# Mutating a nanobody against an ABM domain protein

The surface covered by this nanobody ran across helices, a neighbouring loop and part of a β-sheet, mixing hydrophobic side chains with charged ones and exposed backbone. It belonged to an ABM domain-containing protein from Sphingobacteriaceae.

Target sequence: MKTVKVTYTVQPSFVEQNKVNVATFINDLKKLNNPNLRYGAFLKEDGKTFVHISSFKNEDVQKVLFELPSFIEFQKQRDNSGLELEPQIETLDHIATTAPTLD

Starting nanobody: QVQLVESGGGSVQPGESLRLSCQASGRISDLNSVAWYRQAPGKQRELVARIFGSGVTKYGDSAWGRFTISRDNTRNTVYLQMTSLNVEDTAVYYCNGRKGVPGEFDEYDDYWGRGTQVTVSS

Structure prediction before any mutation:
């Protein structure tokens, strides 16, 4: 199991569109209903810094996300938008969770 | 893939202006952003200005109110208009293009030109 945290800051004028784009690909992930993939997106108190936390059983499950058209479109729009801070990626080792672990 | 070629550098006196051009061999609109960086002798390369696909611009501290970045998609060219030049602006100026790598978490390909020399001396 691999957990990834991505943090990035968008221009204030792009915040609402980014929320829409995030909701879109997460809804598509919900439709896939893949038990080996978890995804959450969060907004910091500054109202413009997004934190995405995702967990994958393996690299094959990660490819499901990367090949999702709505996720690709989200990345394209975000990267074109004029980011205040570029995405920072952290790979996290799992210690414990109250939810069932990814098998 | 994309090749970037800088031009417009040269020697000028303090207070004068220069316009740098960065021409792309491919479609400049396929890049997420294009930027100008500079490197003076003995110093690290630093951001001067960046323009995104949306048209949003960012400027480094060194450009403070004196430099303007712009993009012309029909000519596949990004410009840096530099005014009120001073000796501290002497550097090699590099064009950078950035494009996201498909199939990766937020990895980018960077394309760099070979640079153009700007020299400001009295």
């Amino acid at each position: 199991m691999k957990t990834v945290k991505v943090t990035y800051t968008v221009q204030p004028s792009f915040v609402e569109q980014n929320k829409v784009n995030v909701a879109t690909f997460i809804n598509d992930l919900k439709k896939l209903n893949n038990p080996n993939l978890r995804y959450g997106a969060f907004l910091k108190e500054d109202g413009k810094t997004f934190v995405h936390i995702s967990s994958f059983k393996n690299e094959d499950v990660q490819k499901v996300l990367f090949e999702l058209p709505s996720f690709i479109e989200f990345q394209k729009q975000r990267d074109n938008s004029g980011l205040e801070l570029e995405p920072q990626i952290e790979t996290l080792d799992h210690i414990a969770t109250t939810a069932p672990t990814l098998d | 893939q994309v090749q970037l070629v800088e031009s417009g550098g040269g020697s000028v006196q303090p207070g004068e202006s220069l316009r740098l051009s960065c021409q792309a061999s491919g479609r400049i609109s396929d890049l997420n952003s294009v930027a100008w960086y500079r490197q003076a002798p003995g110093k690290q390369r630093e951001l001067v200005a960046r323009i995104f696909g949306s048209g949003v611009t960012k400027y480094g501290d060194s450009a403070w109110g004196r430099f303007t970045i712009s993009r012309d998609n029909t000519r596949n060219t990004v410009y840096l208009q530099m005014t009120s030049l001073n000796v501290e602006d002497t550097a090699v100026y590099y064009c950078n293009g950035r494009k996201g790598v498909p199939g990766e978490f937020d990895e980018y390909d960077d394309y760099w030109g070979r640079g153009t020399q700007v020299t400001v001396s009295s």

Both the structures and the effects of each mutation were inferred from computer predictions, with nothing measured. Numbering runs sequentially along each chain rather than following an antibody scheme.

At the start, the nanobody's CDR1 and CDR2 loops lay along the target's Asp79 to Glu84. In CDR3, Phe105 rested against the target's Val4, Phe56, Gln62, Leu65 and Phe66, while Arg98 and Asp106 formed salt bridges with the target's Glu86 and Arg78, respectively. Each trial mutated the current lead, the best design so far, and was compared with it.

## Trial 1: G103P + E104Y

Predicted affinity fell. The original CDR3 residues had only grazed the target's Phe66 and, for Glu104, Gln75. The variant could not be placed confidently, but proline restricts the backbone and may have distorted the loop leading to Phe105.

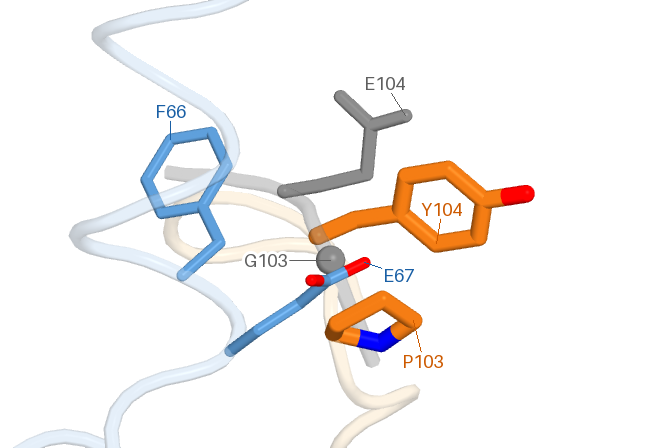
G103P + E104Y near target Phe66 and Glu67, with old side chains gray, new ones orange and target residues blue. Here and below, any dashes link polar atoms that lie close in one sampled model; a bond that most other predictions lack is treated as absent in the text.

## Trial 2: S54R + R98K + G103A

Predicted affinity fell sharply, and no reliable pose emerged. In CDR2, Ser54 had hydrogen-bonded to the backbone of target Asn80 and Ser81, a close fit that arginine might not allow. Lysine kept Arg98's charge, though with less reach toward target Glu86.

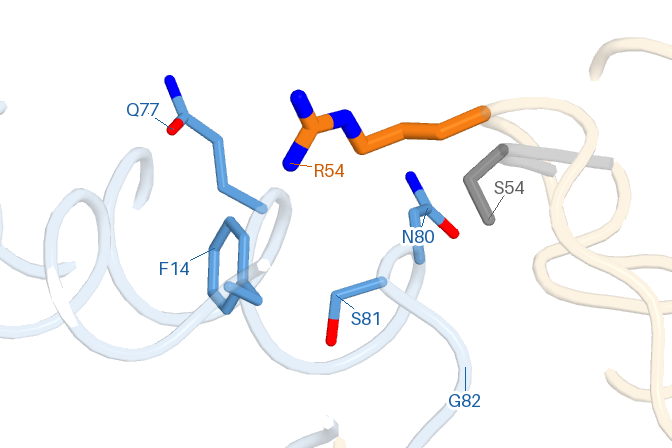
S54R near target Asn80, Ser81 and Gly82.

## Trial 3: G100R + D106E

This pair brought a large rise in predicted affinity and became the current lead. Gly100 had made no steady contact, whereas Arg100 packed against target Gln75 and formed a salt bridge with Asp79, despite lying near the positive Arg78. The longer Glu106 kept the bridge to target Arg78 and the contact with Pro87, exchanging Gln75 and Ile89 for Val6 and approaching the negative Asp79. Phe105 now reached Ile89. Either mutation could have driven the gain.

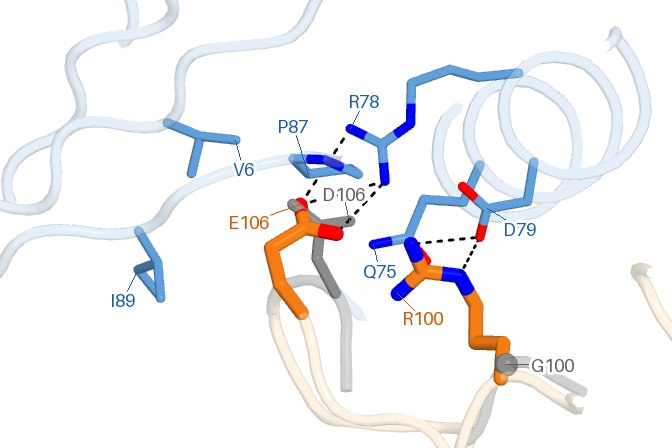
G100R + D106E near target Val6, Gln75, Arg78, Asp79 and Pro87.

## Trial 4: S54N + R100N + Y108L

The result was a steep fall in predicted affinity. Asn54 kept most of serine's contacts, Asn100 replaced the salt bridge to target Asp79 with a hydrogen bond, and Leu108 lost tyrosine's hydrogen bond to that aspartate. Phe105 also shifted from target Phe56 toward Val6 and Phe71. No single change could be blamed.

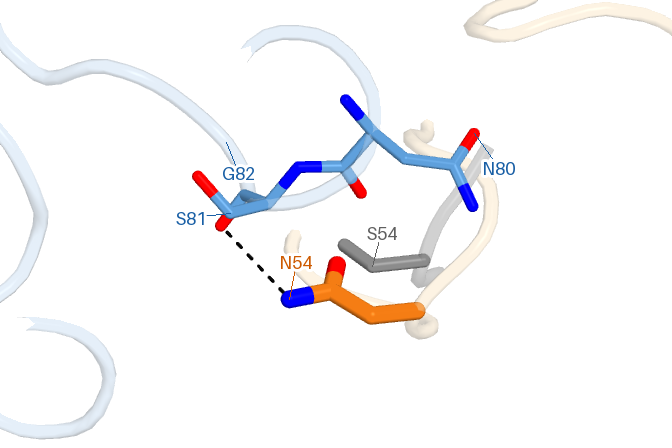
S54N beside target Asn80, Ser81 and Gly82.

## Trial 5: V56N + R100E + F105L

Predicted affinity dropped heavily, leaving the pose uncertain. Glu100 would bring negative charge toward target Asp79, leucine offered the hydrophobic patch less surface than Phe105, and polar Asn56 replaced a valine that had packed against target Gly82.

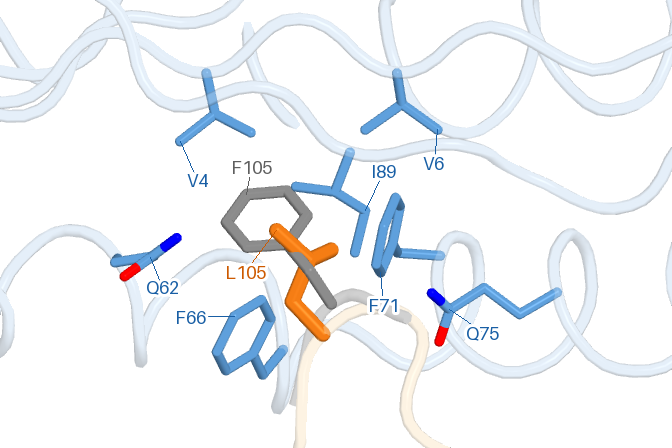
F105L among target Val4, Val6, Phe66 and Ile89.

## Trial 6: N32K + F105L + Y108W

Here predicted affinity fell a long way. Leu105 gained a backbone hydrogen bond to target Gln75 but lost Phe56, Leu65 and Ile89, suggesting that it underfilled the patch. In CDR1, Lys32 traded a hydrogen bond to target Asn80 for a salt bridge with Glu86, while Trp108 left target Asp79 for Pro87. The new contacts evidently did not compensate.

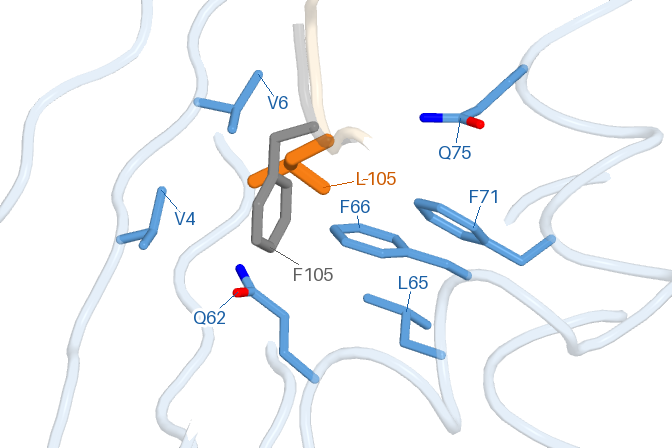
F105L near target Val4, Leu65, Phe66 and Gln75.

## Trial 7: G103D + F105Y + Y108R

A large fall in predicted affinity followed, with no dependable model of the complex. Tyr105 would push a hydroxyl into hydrophobic surroundings, and Asp103 removed glycine's flexibility. Arg108 might have complemented target Asp79, but any benefit was hidden.

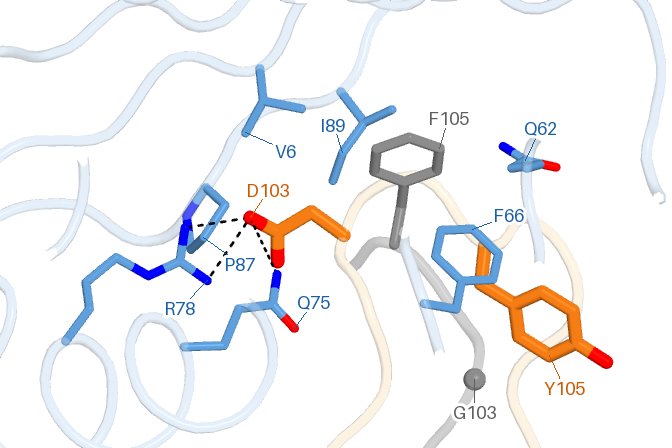
G103D + F105Y near target Val6, Phe66 and Gln75.

## Trial 8: S54G + R98L

Predicted affinity sank far below the current lead's. Gly54 retained the backbone-to-backbone hydrogen bond with target Asn80 but lost serine's other contacts, and Leu98 could not pair with target Glu86. The nanobody's Asn32 also lost its bond to Asn80. Together, these losses probably loosened the polar side of the interface.

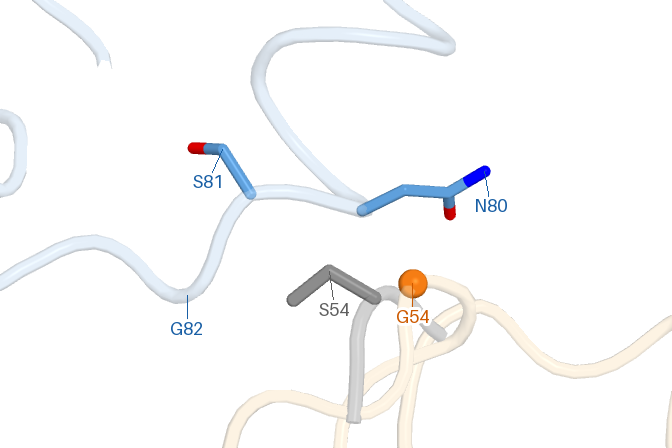
S54G beside target Asn80, Ser81 and Gly82.

## Trial 9: G53L + F105Y + E106G

This combination sharply lowered predicted affinity and gave no trustworthy pose. Leucine may have been too bulky where CDR2's Gly53 had skimmed target Asn80. Gly106 removed the acid that paired with target Arg78, and Tyr105 again added a hydroxyl at the hydrophobic patch.

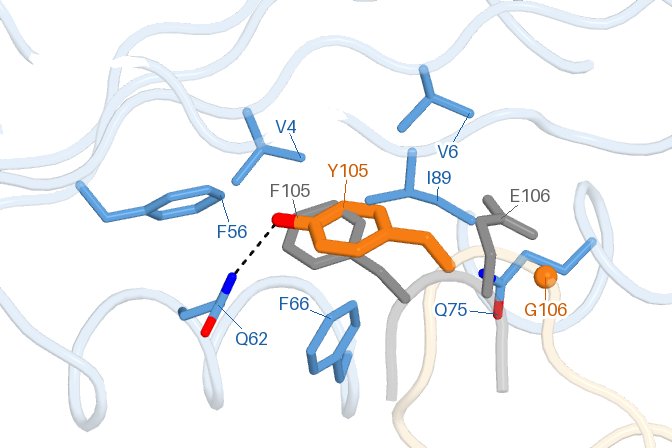
F105Y + E106G near target Val6, Phe56, Phe66 and Ile89.

## Trial 10: N32S + F52V + E106G

Predicted affinity fell steeply, and the nanobody's placement was unresolved. All three side chains had shrunk, plausibly weakening the contacts of Asn32 with target Asp79 and Asn80, Phe52 with Gly82, and Glu106 with Arg78.

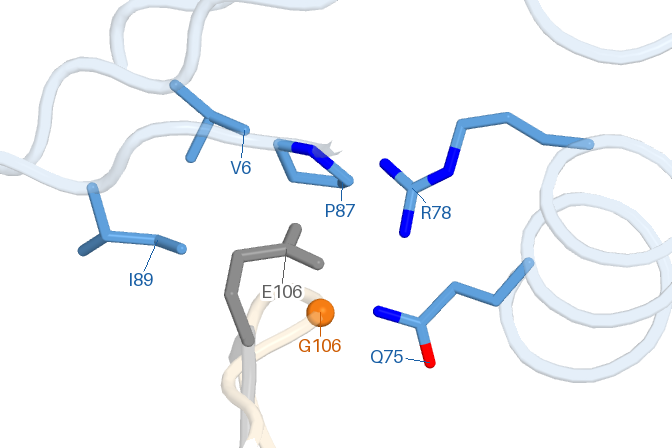
E106G near target Val6, Arg78 and Pro87.

## Trial 11: I28L + E106D + E107S

Predicted affinity declined. Positions 28 and 107 made no steady contact before or after. Asp106 packed against target Pro87 and Ile89 but lost Val6 and the salt bridge to Arg78. Aspartate had made that bridge in the starting design, so glutamate's advantage may have depended on the surrounding loop.

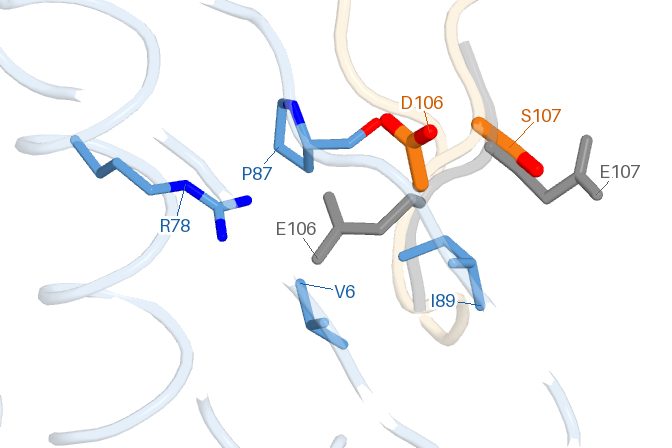
E106D + E107S near target Val6, Arg78, Pro87 and Ile89.

## Trial 12: N32L + V56Y + F105V

The loss in predicted affinity was large, and no pose was convincing. Val105 was probably too short to span the hydrophobic patch. Leu32 could not reproduce asparagine's hydrogen bond to target Asn80, and Tyr56 added bulk beside target Gly82.

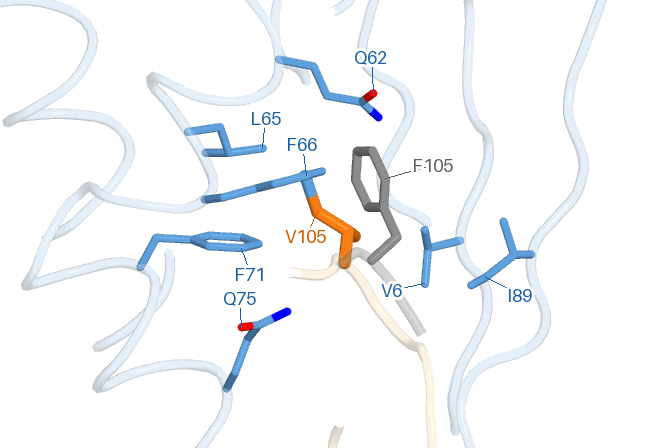
F105V near target Val6, Leu65, Phe66 and Ile89.

## Trial 13: K99E + E104D

Predicted affinity went down, for reasons the contacts did not settle. Position 99 made no steady contact as either residue. Asp104 gained a backbone hydrogen bond to target Gln75, while Phe105 picked up target Val6 and Phe71, and Glu106 lost Val6. Reversing the charge at 99 may have disfavored approach to the target's acidic residues.

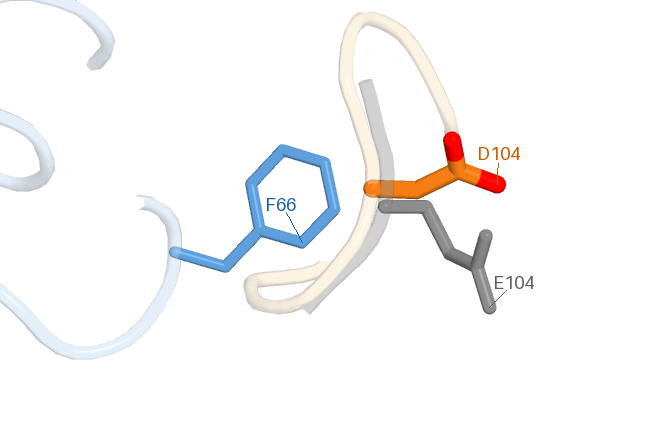
E104D near target Phe66.

## Trial 14: F52W + R98I + R100D

Predicted affinity plunged, with no credible pose. Removing both arginines eliminated the partners of target Glu86 and Asp79, and Asp100 probably repelled the latter. The effect of the larger Trp52 near target Gly82 could not be separated out.

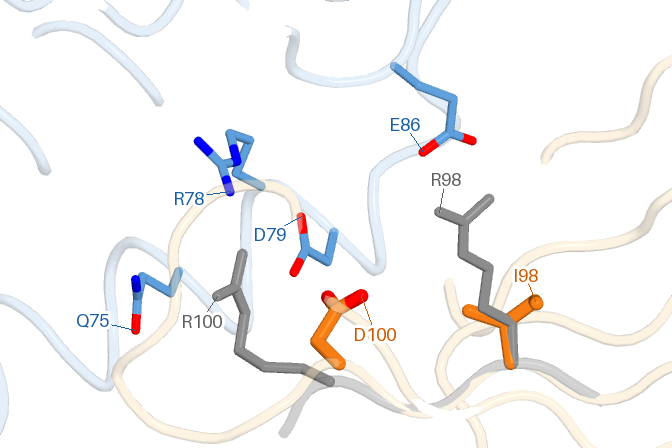
R98I + R100D, laid onto the earlier design's pose, near target Arg78, Asp79 and Glu86.

## Trial 15: N32H + G53T + V56H

These mutations caused a major fall in predicted affinity and left the binding mode undefined. Each enlarged a side chain facing target Asp79 to Gly82, so crowding was a plausible cause.

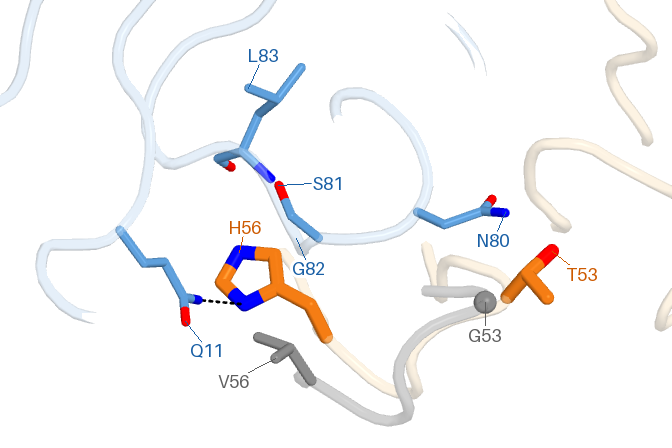
G53T + V56H near target Gln11, Asn80, Ser81 and Gly82.

## Trial 16: G53A + E104D + E107R

Predicted affinity rose, making this the current lead. Ala53 packed against target Asn80, which glycine had barely reached, and Asp104 made its backbone hydrogen bond to target Gln75. Arg107 had no steady contact but made CDR3 less negative. Elsewhere, Arg100 hydrogen-bonded to target Gln75, Pro102 met Ile72 and Phe105 took over Val6 from Glu106, although Arg98 lost its salt bridge. Because E104D had also accompanied the fall in trial 13, its own contribution remained unclear.

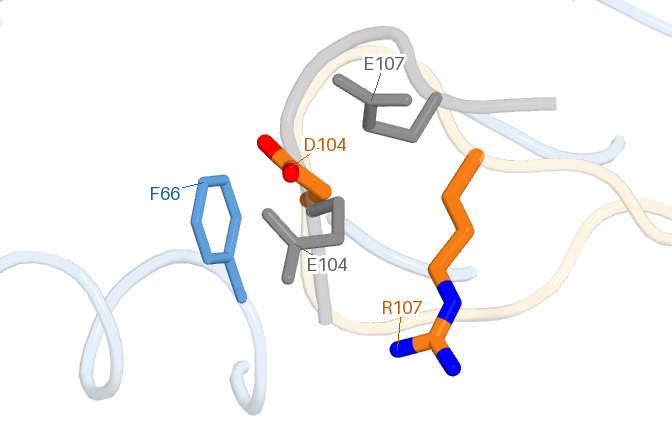
E104D + E107R near target Phe66.

## Trial 17: F52Y + S54T

This pair lowered predicted affinity. Tyr52 kept target Gly82 and added Asn80, but Thr54 lost the backbone-to-backbone bond with Asn80 and its contacts with Ser81. Threonine's extra methyl may have kept CDR2 from seating closely.

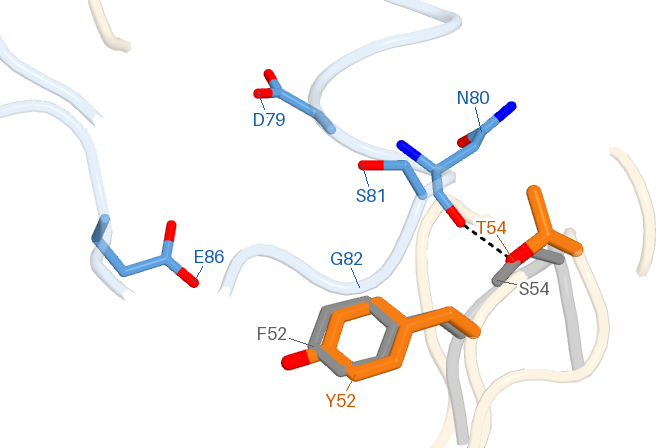
F52Y + S54T near target Asn80, Ser81 and Gly82.

## Trial 18: F52Y + P102K + E106P

Predicted affinity fell markedly. Tyr52 still touched target Gly82, but Lys102 lost proline's contact with Ile72. Pro106 added target Val6 and Pro87 to its contact with Ile89, yet Phe105 lost Leu65 and Phe71. Moving a proline along CDR3 may have reshaped the loop and unseated the aromatic ring.

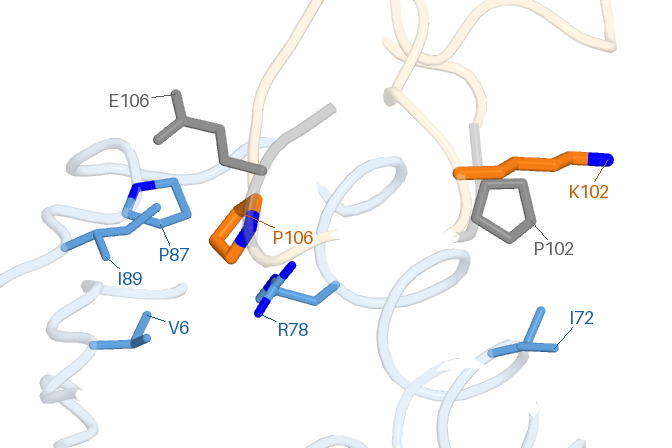
P102K + E106P near target Val6, Ile72, Pro87 and Ile89.

## Trial 19: R100S + Y108H

Predicted affinity rose, and both mutations were carried forward. Ser100 hydrogen-bonded to target Asp79, giving up arginine's salt bridge and Gln75 contacts. His108 lost tyrosine's contacts with Asp79, and Phe105 lost target Phe71. Relief of repulsion from target Arg78 might have helped, but Asn100 had also removed that charge in trial 4, so the contacts did not fully explain the gain.

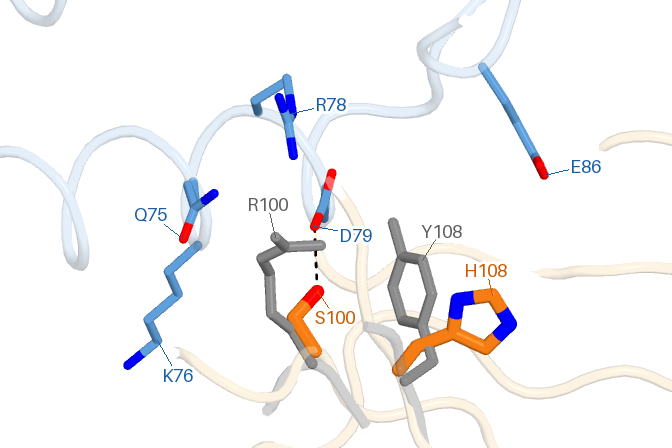
R100S + Y108H near target Gln75, Arg78, Asp79 and Glu86.

## The final design

The lead from trial 19 was the best overall, with a confidently modelled interface and far higher predicted affinity than the start. It carried G53A + G100S + E104D + D106E + E107R + Y108H.

Final nanobody: QVQLVESGGGSVQPGESLRLSCQASGRISDLNSVAWYRQAPGKQRELVARIFASGVTKYGDSAWGRFTISRDNTRNTVYLQMTSLNVEDTAVYYCNGRKSVPGDFERHDDYWGRGTQVTVSS

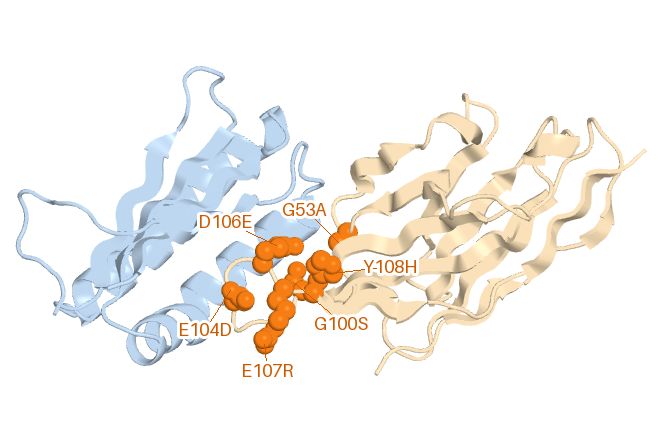
The final complex, with the target pale blue, the nanobody pale orange and side chains that differ from the start as orange spheres.

## What this target wants from a binder

Mutations always came in groups, so these preferences are inferences. The predictions favored phenylalanine at nanobody position 105, covering target Val4, Val6, Phe56, Leu65 and Phe66. Every variant with leucine, valine or tyrosine there fared far worse. Around it, they favored a flexible Gly103, Pro102 against target Ile72, and Glu106 pairing with target Arg78.

Along target Asp79 to Leu83, the predictions favored a close fit: Asn32 and Ser54 for hydrogen bonds, a small alanine at 53, Phe52 and Val56 against Gly82, and Lys58 reaching the backbone. The target's acids suited Arg98, which again bridged to Glu86 in the final design, and serine or arginine at 100, facing Asp79.

The predictions argued against acids at 100, bulky residues at 53, 54 or 56, and glycine or proline at 106. Extra contacts alone were a poor guide, since several variants gained some while predicted affinity fell.